# Shaping a minibinder against a helical protein surface

The surface this binder covers is a long, mostly helical face of the nucleotidyltransferase substrate binding protein from Hydrogenobacter thermophilus. It is rich in aromatic and aliphatic side chains, with charged residues scattered around them. The binder, 75 residues long, lays three helices against it.

Target sequence: MDKLLKQLGDFEKAVKRLMEALKLTQEEKHTELYSLLRDSSIQRFEFTFEIFWKLVKTAKNSFRWLTTGT

Starting binder: PPDFFDEFERYIRSDPGRREAAAAFTAEFIRRLKRKKPSSGIESAIRDRIIPLLAQFLSLVEQLLDLLDDDDDDD

Binder helices 1 and 2 cover the target's Phe49, Phe52, Trp53 and Val56, while helix 3 runs from the target's Met1, past Phe11 and Phe45, to Tyr34 and Arg38. All structures and outcomes here come from computational predictions of the complex, and none has been measured. Each mutant is built on the best binder so far, which we call the reference.

## Mutant 1

The Asp3Asn, Ile46Val, Leu60Phe mutant is predicted to bind about as well as the reference. Phenylalanine at 60 meets the same target residues as leucine (Val15, Leu18, Met19 and Leu22), so this patch seems to accept either. The shorter Val46 loses target Met1, and Asn3 picks up target Thr70. The starting design remains the reference.

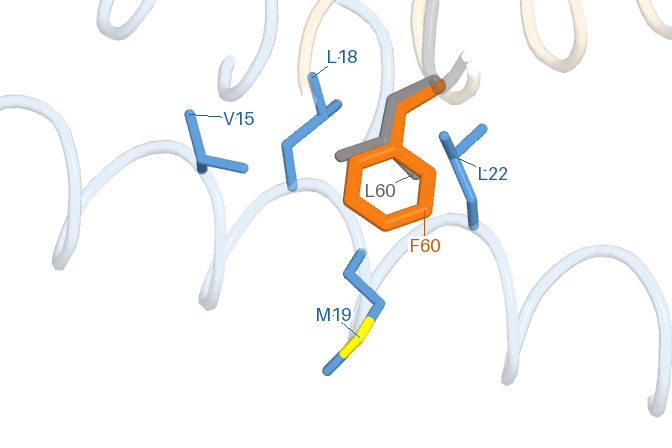
Leu60Phe, with the old side chain gray, the new one orange, and target Val15, Leu18, Met19 and Leu22 blue. Dashes in these pictures mark polar contacts in a single prediction; the text counts only contacts that most of the models share.

## Mutant 2

Modelling Phe5Lys, Glu43Trp, Phe57His and Leu67Phe suggests far poorer binding. No reliable placement emerges, so we have only the old contacts to go on. The binder's Phe57 normally sits among target Phe11, Val15, Phe45, Thr48 and Phe52. A polar histidine would plausibly suit that greasy site badly, though any of the four mutations could contribute.

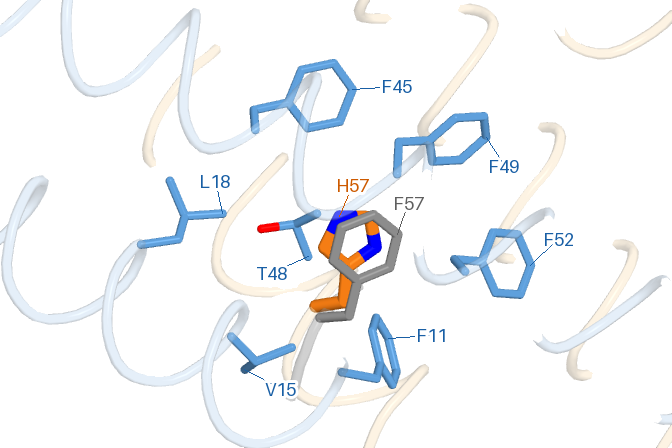
Phe57His with target Phe11, Val15, Phe45 and Phe52.

## Mutant 3

After Arg18Met, Leu64Glu and Leu67Met, the binder is expected to hold far more loosely. Met18 trades a salt bridge to target Glu46 for packing. Glu64 loses target Phe45 and puts a carboxylate against target Leu22, probably at a cost in desolvation. Met67 only grazes the site that leucine filled.

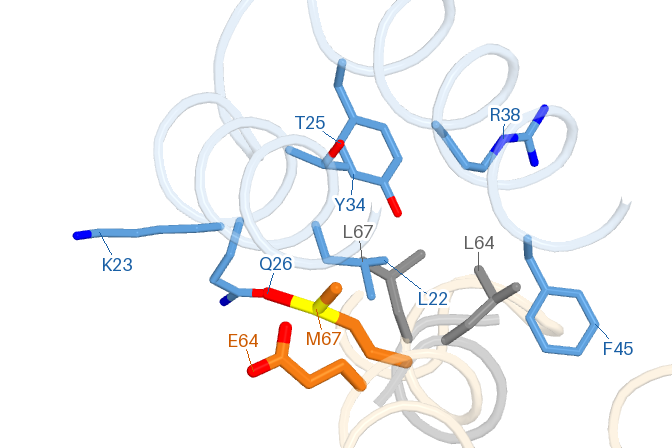
Leu67Met and Leu64Glu with target Leu22, Gln26, Tyr34 and Phe45.

## Mutant 4

The mutant carrying Glu9Met, Phe29Asp, Glu43Gln and Leu64Glu is predicted to bind far less avidly than the reference. Its position on the target is too uncertain to read contacts from. The new acids are reasonable suspects, since they replace hydrophobic side chains: Phe29 on target Val56 and Leu66, and Leu64 on target Leu22 and Phe45.

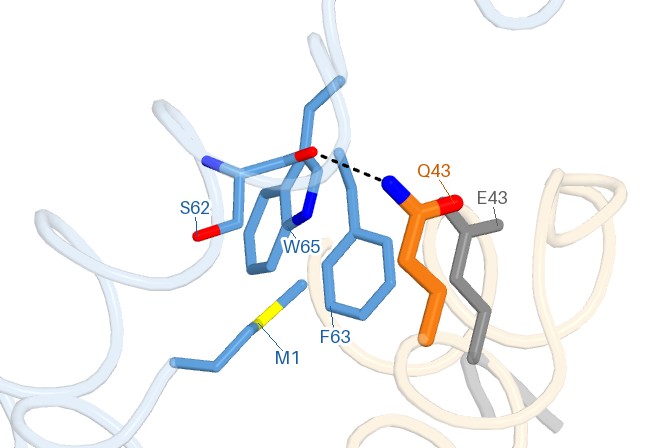
Glu43Gln with target Met1, Ser62, Phe63 and Trp65.

## Mutant 5

The calculation for Glu9Leu, Ser39Pro and Ile50Leu points to better binding. Glutamate at 9 touched only target Trp53. Leucine spreads across Trp53, Val56 and Lys57, and its backbone hydrogen bonds to that tryptophan. A nonpolar side chain plausibly suits this ledge of ring and aliphatic carbon.

Pro39 adds a contact with target Trp65, Leu50 stays on target Leu8, and the binder's Arg13 gains a salt bridge to target Glu50. The credit cannot be divided, and all three mutations pass into the new reference.

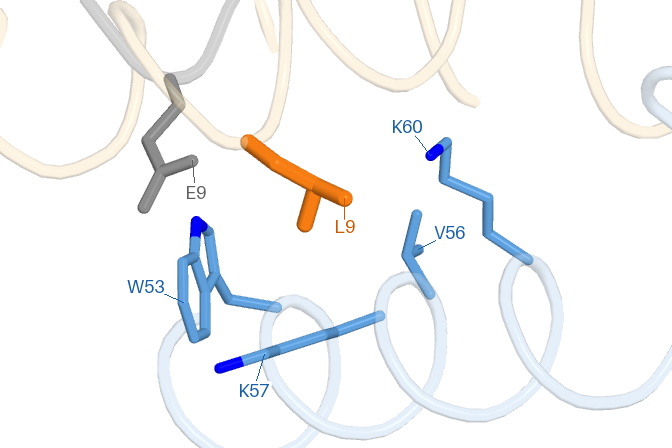
Glu9Leu with target Trp53, Val56, Lys57 and Lys60.

## Mutant 6

With Asp3Met, Leu9Gln, Lys36Asp and Leu60Met, the binder is expected to bind more loosely. Gln9 keeps only target Trp53, Asp36 loses the hydrogen bond to the backbone of target Thr68, and Met60 lets go of target Val15. The interface thins in several places, any of which might matter.

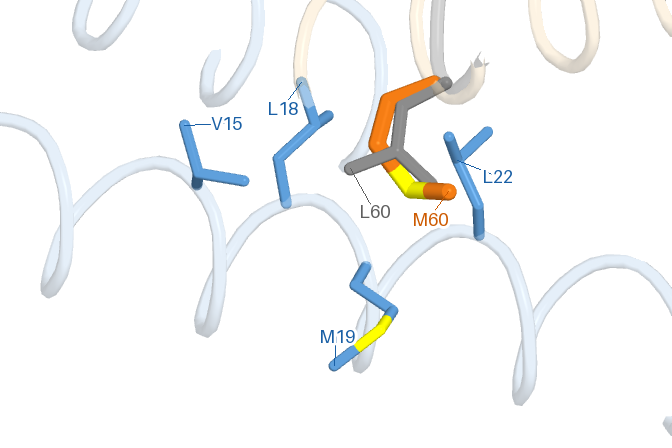
Leu60Met with target Val15, Leu18, Met19 and Leu22.

## Mutant 7

The Asp6Glu, Leu9Glu, Phe25Leu, Leu53Ile mutant is predicted to bind less avidly than the reference. Binder positions 6, 9 and 25 all disengage, giving up the salt bridge to target Lys60 and their packing around target Phe52, Trp53 and Val56. Ile53 retains leucine's partners, so the trouble more likely lies in helices 1 and 2.

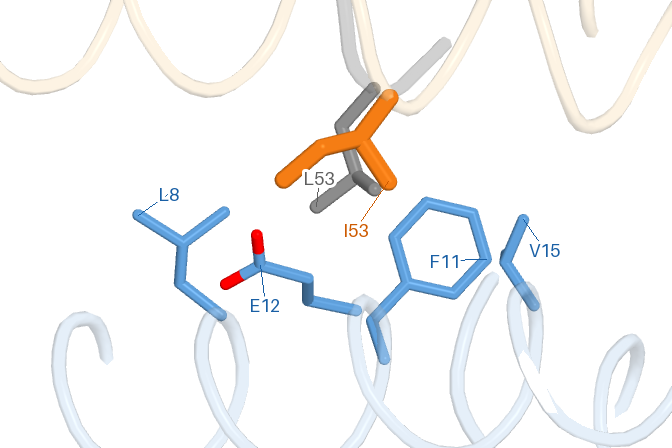
Leu53Ile with target Leu8, Phe11, Glu12 and Val15.

## Mutant 8

Modelling Arg13Tyr, Lys37Ser and Leu54Lys suggests much poorer binding, and gives no trustworthy arrangement of the complex. In the reference, Leu54 lies against target Phe11 and Phe52, where a lysine's charge would probably be expensive to bury. Tyrosine at 13 also cannot reproduce arginine's salt bridge to target Glu50.

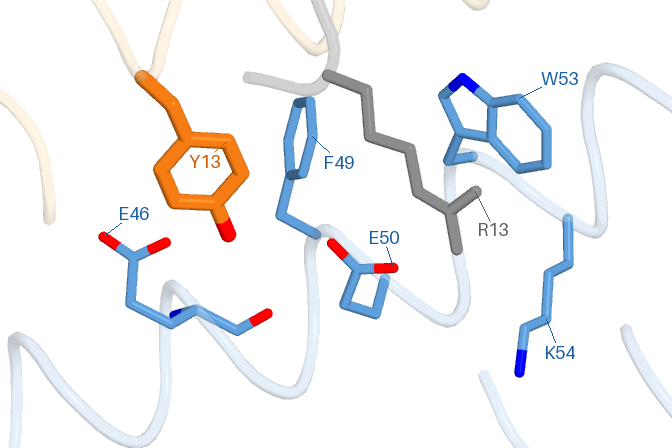
Arg13Tyr, with the mutant laid onto the reference pose, beside target Phe49, Glu50 and Trp53.

## Mutant 9

After Asp3Glu, Arg13Met and Leu53Arg, the predicted hold on the target is looser. Met13 has no lasting contact, where arginine paired with target Glu50 and leaned on Trp53. Arg53 loses target Val15 and, although it touches target Glu12, forms no salt bridge with it. Placing opposite charges close together does not ensure that they pair.

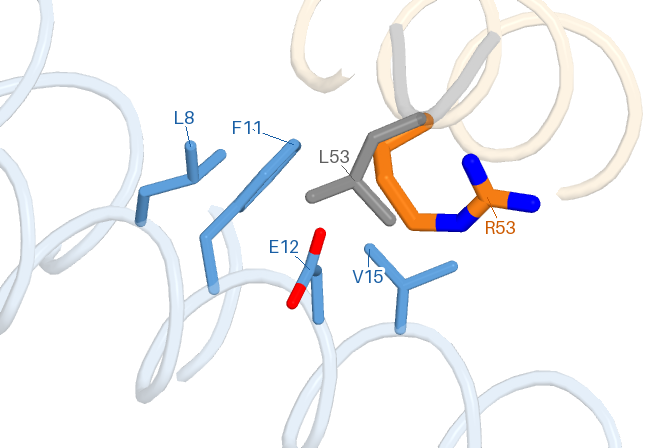
Leu53Arg with target Leu8, Phe11, Glu12 and Val15.

## Mutant 10

The Phe29Tyr, Pro38Val, Leu54Tyr mutant is expected to bind far less avidly than the reference. The three positions lose target Leu66, Trp65 and Phe11, respectively. The binder also shifts, carrying its Phe5 over to target Phe49 and Trp53. Perhaps these nonpolar sites cannot take tyrosine's hydroxyl or, at 54, its bulk.

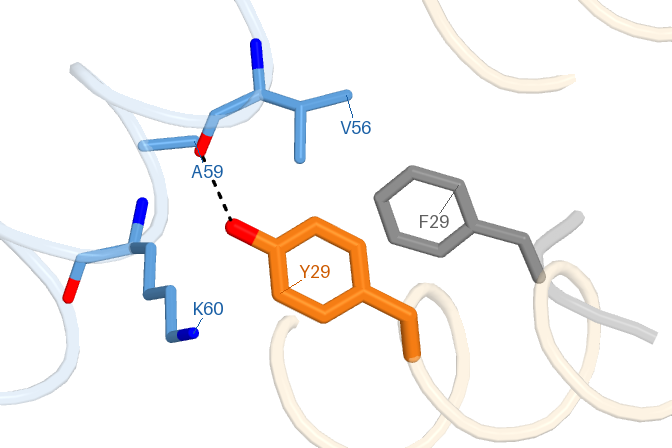
Phe29Tyr, with the old binder laid onto the new pose, beside target Val56, Ala59 and Lys60.

## Mutant 11

The calculation for Pro1Ser, Asp6Glu, Gly17Asp and Leu67Ile indicates better binding. Glu6 preserves the salt bridge to target Lys60. Ile67 keeps target Arg38 and exchanges Thr25 and Tyr34 for Gln26, while binder residues 1 and 17 make no persistent contact before or after. These modest changes do not explain the gain. All four mutations are carried forward in the new reference.

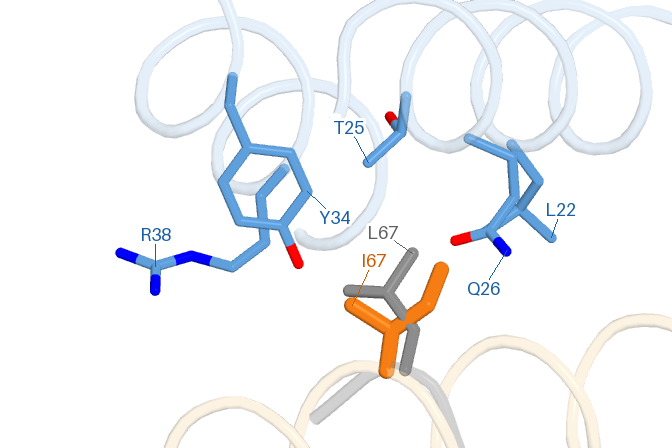
Leu67Ile with target Thr25, Gln26, Tyr34 and Arg38.

## Mutant 12

With Leu9Ile, Leu50Phe and Val61Ser, the binder is predicted to bind far more loosely. Phe50 actually reaches more of the target, adding Phe11, Phe52 and Leu55. But Ile9 retains only packing on target Trp53, and the binder's Phe8 comes off target Phe52, Trp53 and Val56. Ser61 meanwhile sets a hydroxyl against target Phe45. Extra packing at one spot apparently cannot offset the changes elsewhere.

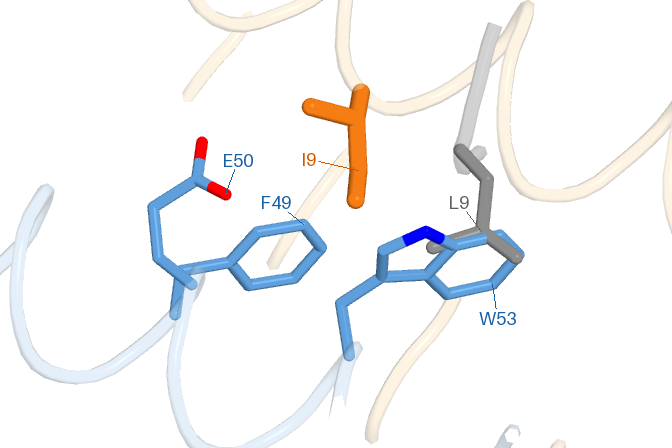
Leu9Ile, with the old binder laid onto the new pose, beside target Phe49, Glu50 and Trp53.

## Mutant 13

The mutant combining Ile12Phe, Glu43Arg, Leu54Ala and Ile67Leu is expected to bind less avidly than the reference. Arg43 loses the hydrogen bond to target Trp65, and Ala54 scarcely reaches target Phe11 and Phe52, probably leaving a gap. Leu67 regains target Thr25 and Tyr34 without rescuing the combination.

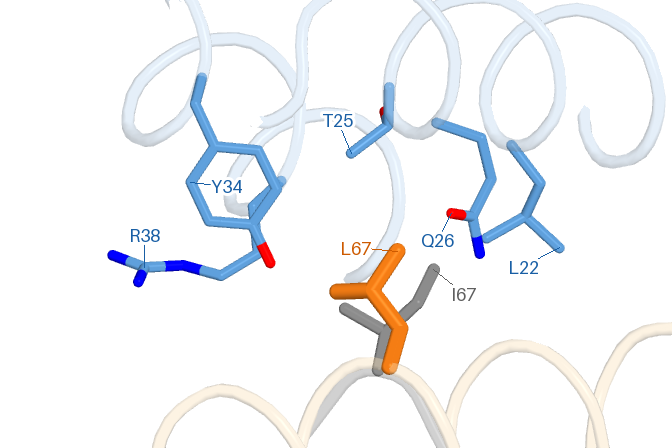
Ile67Leu with target Thr25, Gln26, Tyr34 and Arg38.

## Mutant 14

Modelling Leu9Glu, Pro38Ser and Gln63Glu suggests poorer binding. Glu9 still touches target Trp53 but gives up Val56, Lys57 and the backbone hydrogen bond. Ser38 merely brushes target Trp65, on which the proline ring rested. Binder position 63 is peripheral either way, so lost nonpolar packing is the likelier cause.

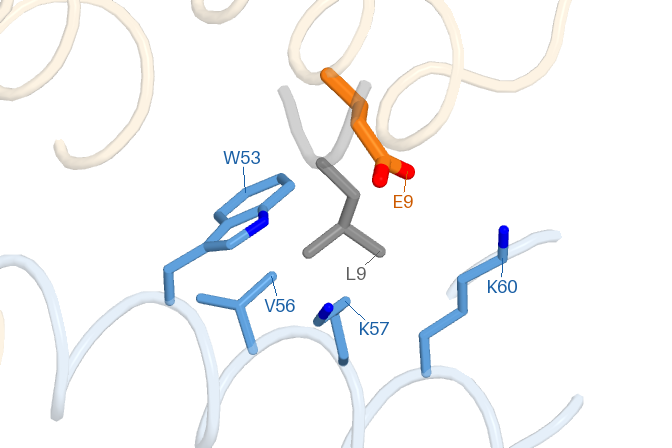
Leu9Glu with target Trp53, Val56, Lys57 and Lys60.

## Mutant 15

After Arg13Leu, Leu50Ile and Ile67Val, the binder is predicted to hold less tightly. Leu13 makes none of arginine's contacts with target Phe49, Glu50 and Trp53, and Val67 seems too short to settle against target Gln26 and Arg38. Ile50 sits on target Leu8 just as leucine does, making it a less obvious suspect.

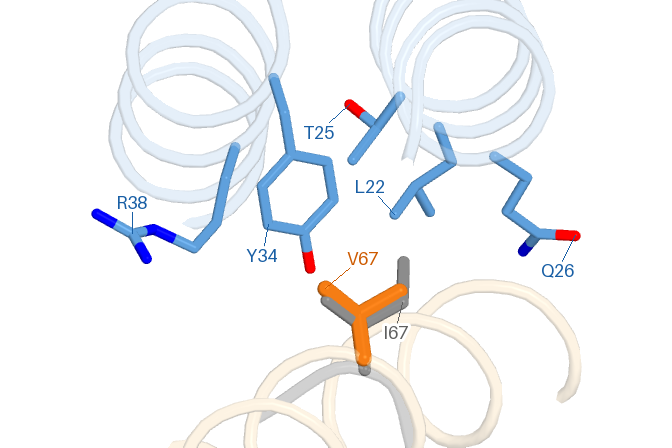
Ile67Val with target Leu22, Thr25, Gln26, Tyr34 and Arg38.

## Mutant 16

The Phe5Glu, Phe8His, Leu9Arg mutant is expected to bind less avidly than the reference. None of the new side chains stays in contact with the target, and the binder's Glu6 loses its salt bridge to target Lys60. With its hydrophobic face made polar, helix 1 presumably gains little from covering target Trp53 and Val56.

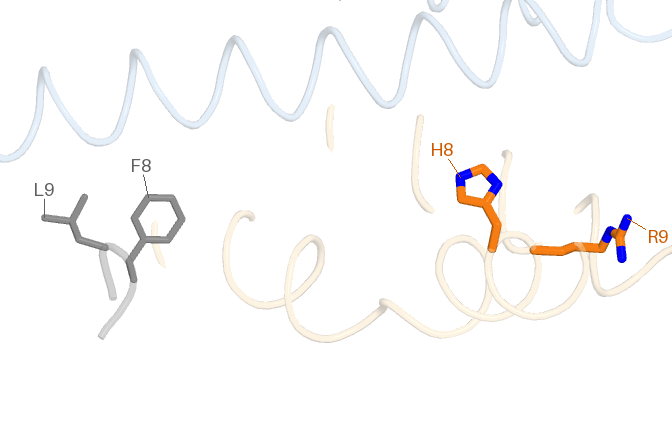
Phe8His and Leu9Arg, with the old binder laid onto the new pose and no target residue near enough to draw.

## Mutant 17

The calculation for Phe8Met, Leu53Ile and Gln63Glu points to weaker binding. The ring at binder position 8 spanned target Phe49, Phe52, Trp53 and Val56, and methionine holds none of them steadily. Ile53 keeps its partners and adds target Leu8, while Glu63 remains marginal. Hydrophobicity alone may therefore be insufficient at 8, where a flat, rigid ring can fit against the target's aromatics.

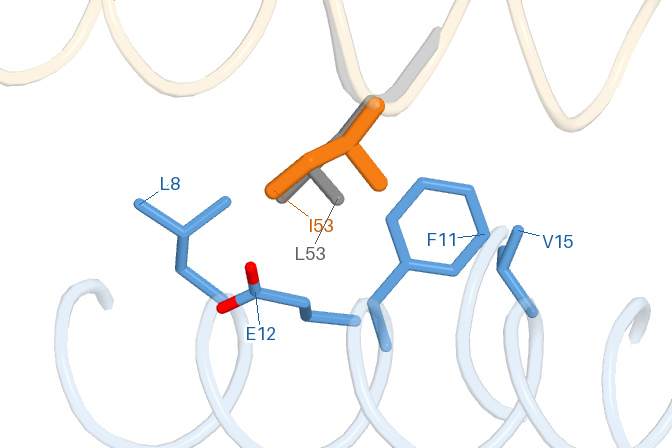
Leu53Ile with target Leu8, Phe11, Glu12 and Val15.

## Mutant 18

With Leu9Glu, Ala27Asp, Pro38Ser and Ile67Leu, predicted binding is looser. Glu9 is again reduced to target Trp53, and Ser38 leaves target Trp65. Asp27 makes no lasting contact, and Leu67 swaps target Gln26 for Thr25 and Tyr34. Mutant 14 shares the changes at 9 and 38 and fares similarly, which implicates that pair without separating them.

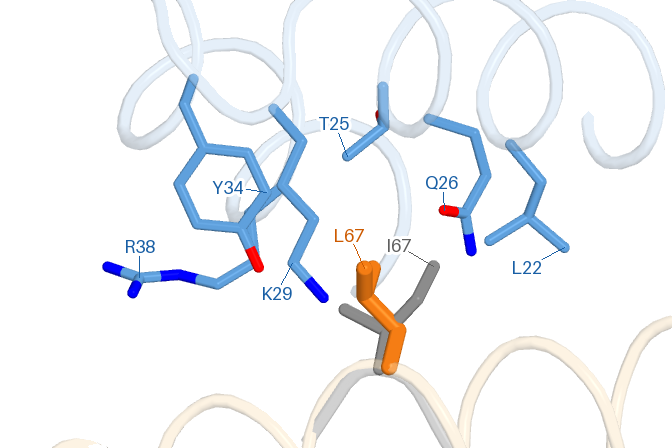
Ile67Leu with target Thr25, Gln26, Lys29, Tyr34 and Arg38.

## Mutant 19

The Ala22Tyr, Glu43Val, Asp71Val mutant is predicted to bind far less avidly than the reference. Alanine at 22 tucked against target Phe45 and Phe49, whereas tyrosine hardly engages, probably because it does not fit. Val43 cannot hydrogen bond to target Trp65, and Val71 loses both the hydrogen bond to target Tyr34 and the salt bridge to target Arg38.

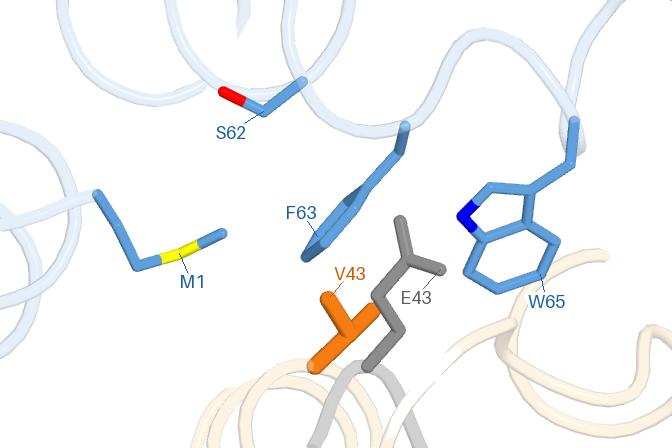
Glu43Val with target Met1, Ser62, Phe63 and Trp65.

## The resulting design

The best design is mutant 11, predicted to bind far better than the starting binder. It carries Glu9Leu, Ser39Pro and Ile50Leu from mutant 5, together with Pro1Ser, Asp6Glu, Gly17Asp and Leu67Ile, and its interface is modelled with confidence.

Final binder: SPDFFEEFLRYIRSDPDRREAAAAFTAEFIRRLKRKKPPSGIESAIRDRLIPLLAQFLSLVEQLLDILDDDDDDD

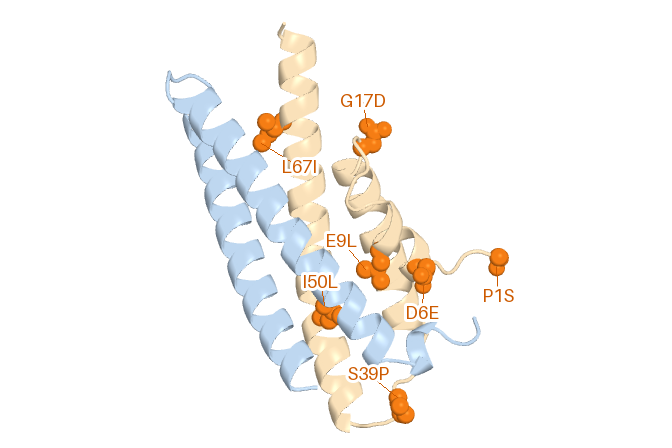
The whole final complex, with the target pale blue, the binder pale orange, and side chains that differ from the start as orange spheres.

## What this target wants from a binder

Because the mutations always come in groups, preferences at single positions are inferences. On helices 1 and 2, the predictions favor a continuous hydrophobic face over target Phe49, Phe52, Trp53, Val56 and Leu66: phenylalanines at binder positions 5, 8, 25 and 29, leucine at 9, and a small residue at 22. Along helix 3 they favor leucines at 50, 53, 54 and 64, phenylalanine at 57 and valine at 61. Position 60 appears to accept leucine or phenylalanine, and the best design has isoleucine at 67. In the loop before that helix, prolines at 38 and 39 rest on target Trp65.

Around this core, the predictions favor matched polar partners. These are an acid at binder position 6 for target Lys60, arginines at 13 and 18 for target Glu50 and Glu46, lysine at 36 for the target backbone around Thr68, glutamate at 43 for target Trp65, and aspartate at 71 for target Tyr34 and Arg38.

They disfavor removing those partners, putting charged or polar groups into the hydrophobic face, shortening the side chains at 54 and 67, and introducing large rings at 22, 50 or 54, even where a ring would touch more of the target.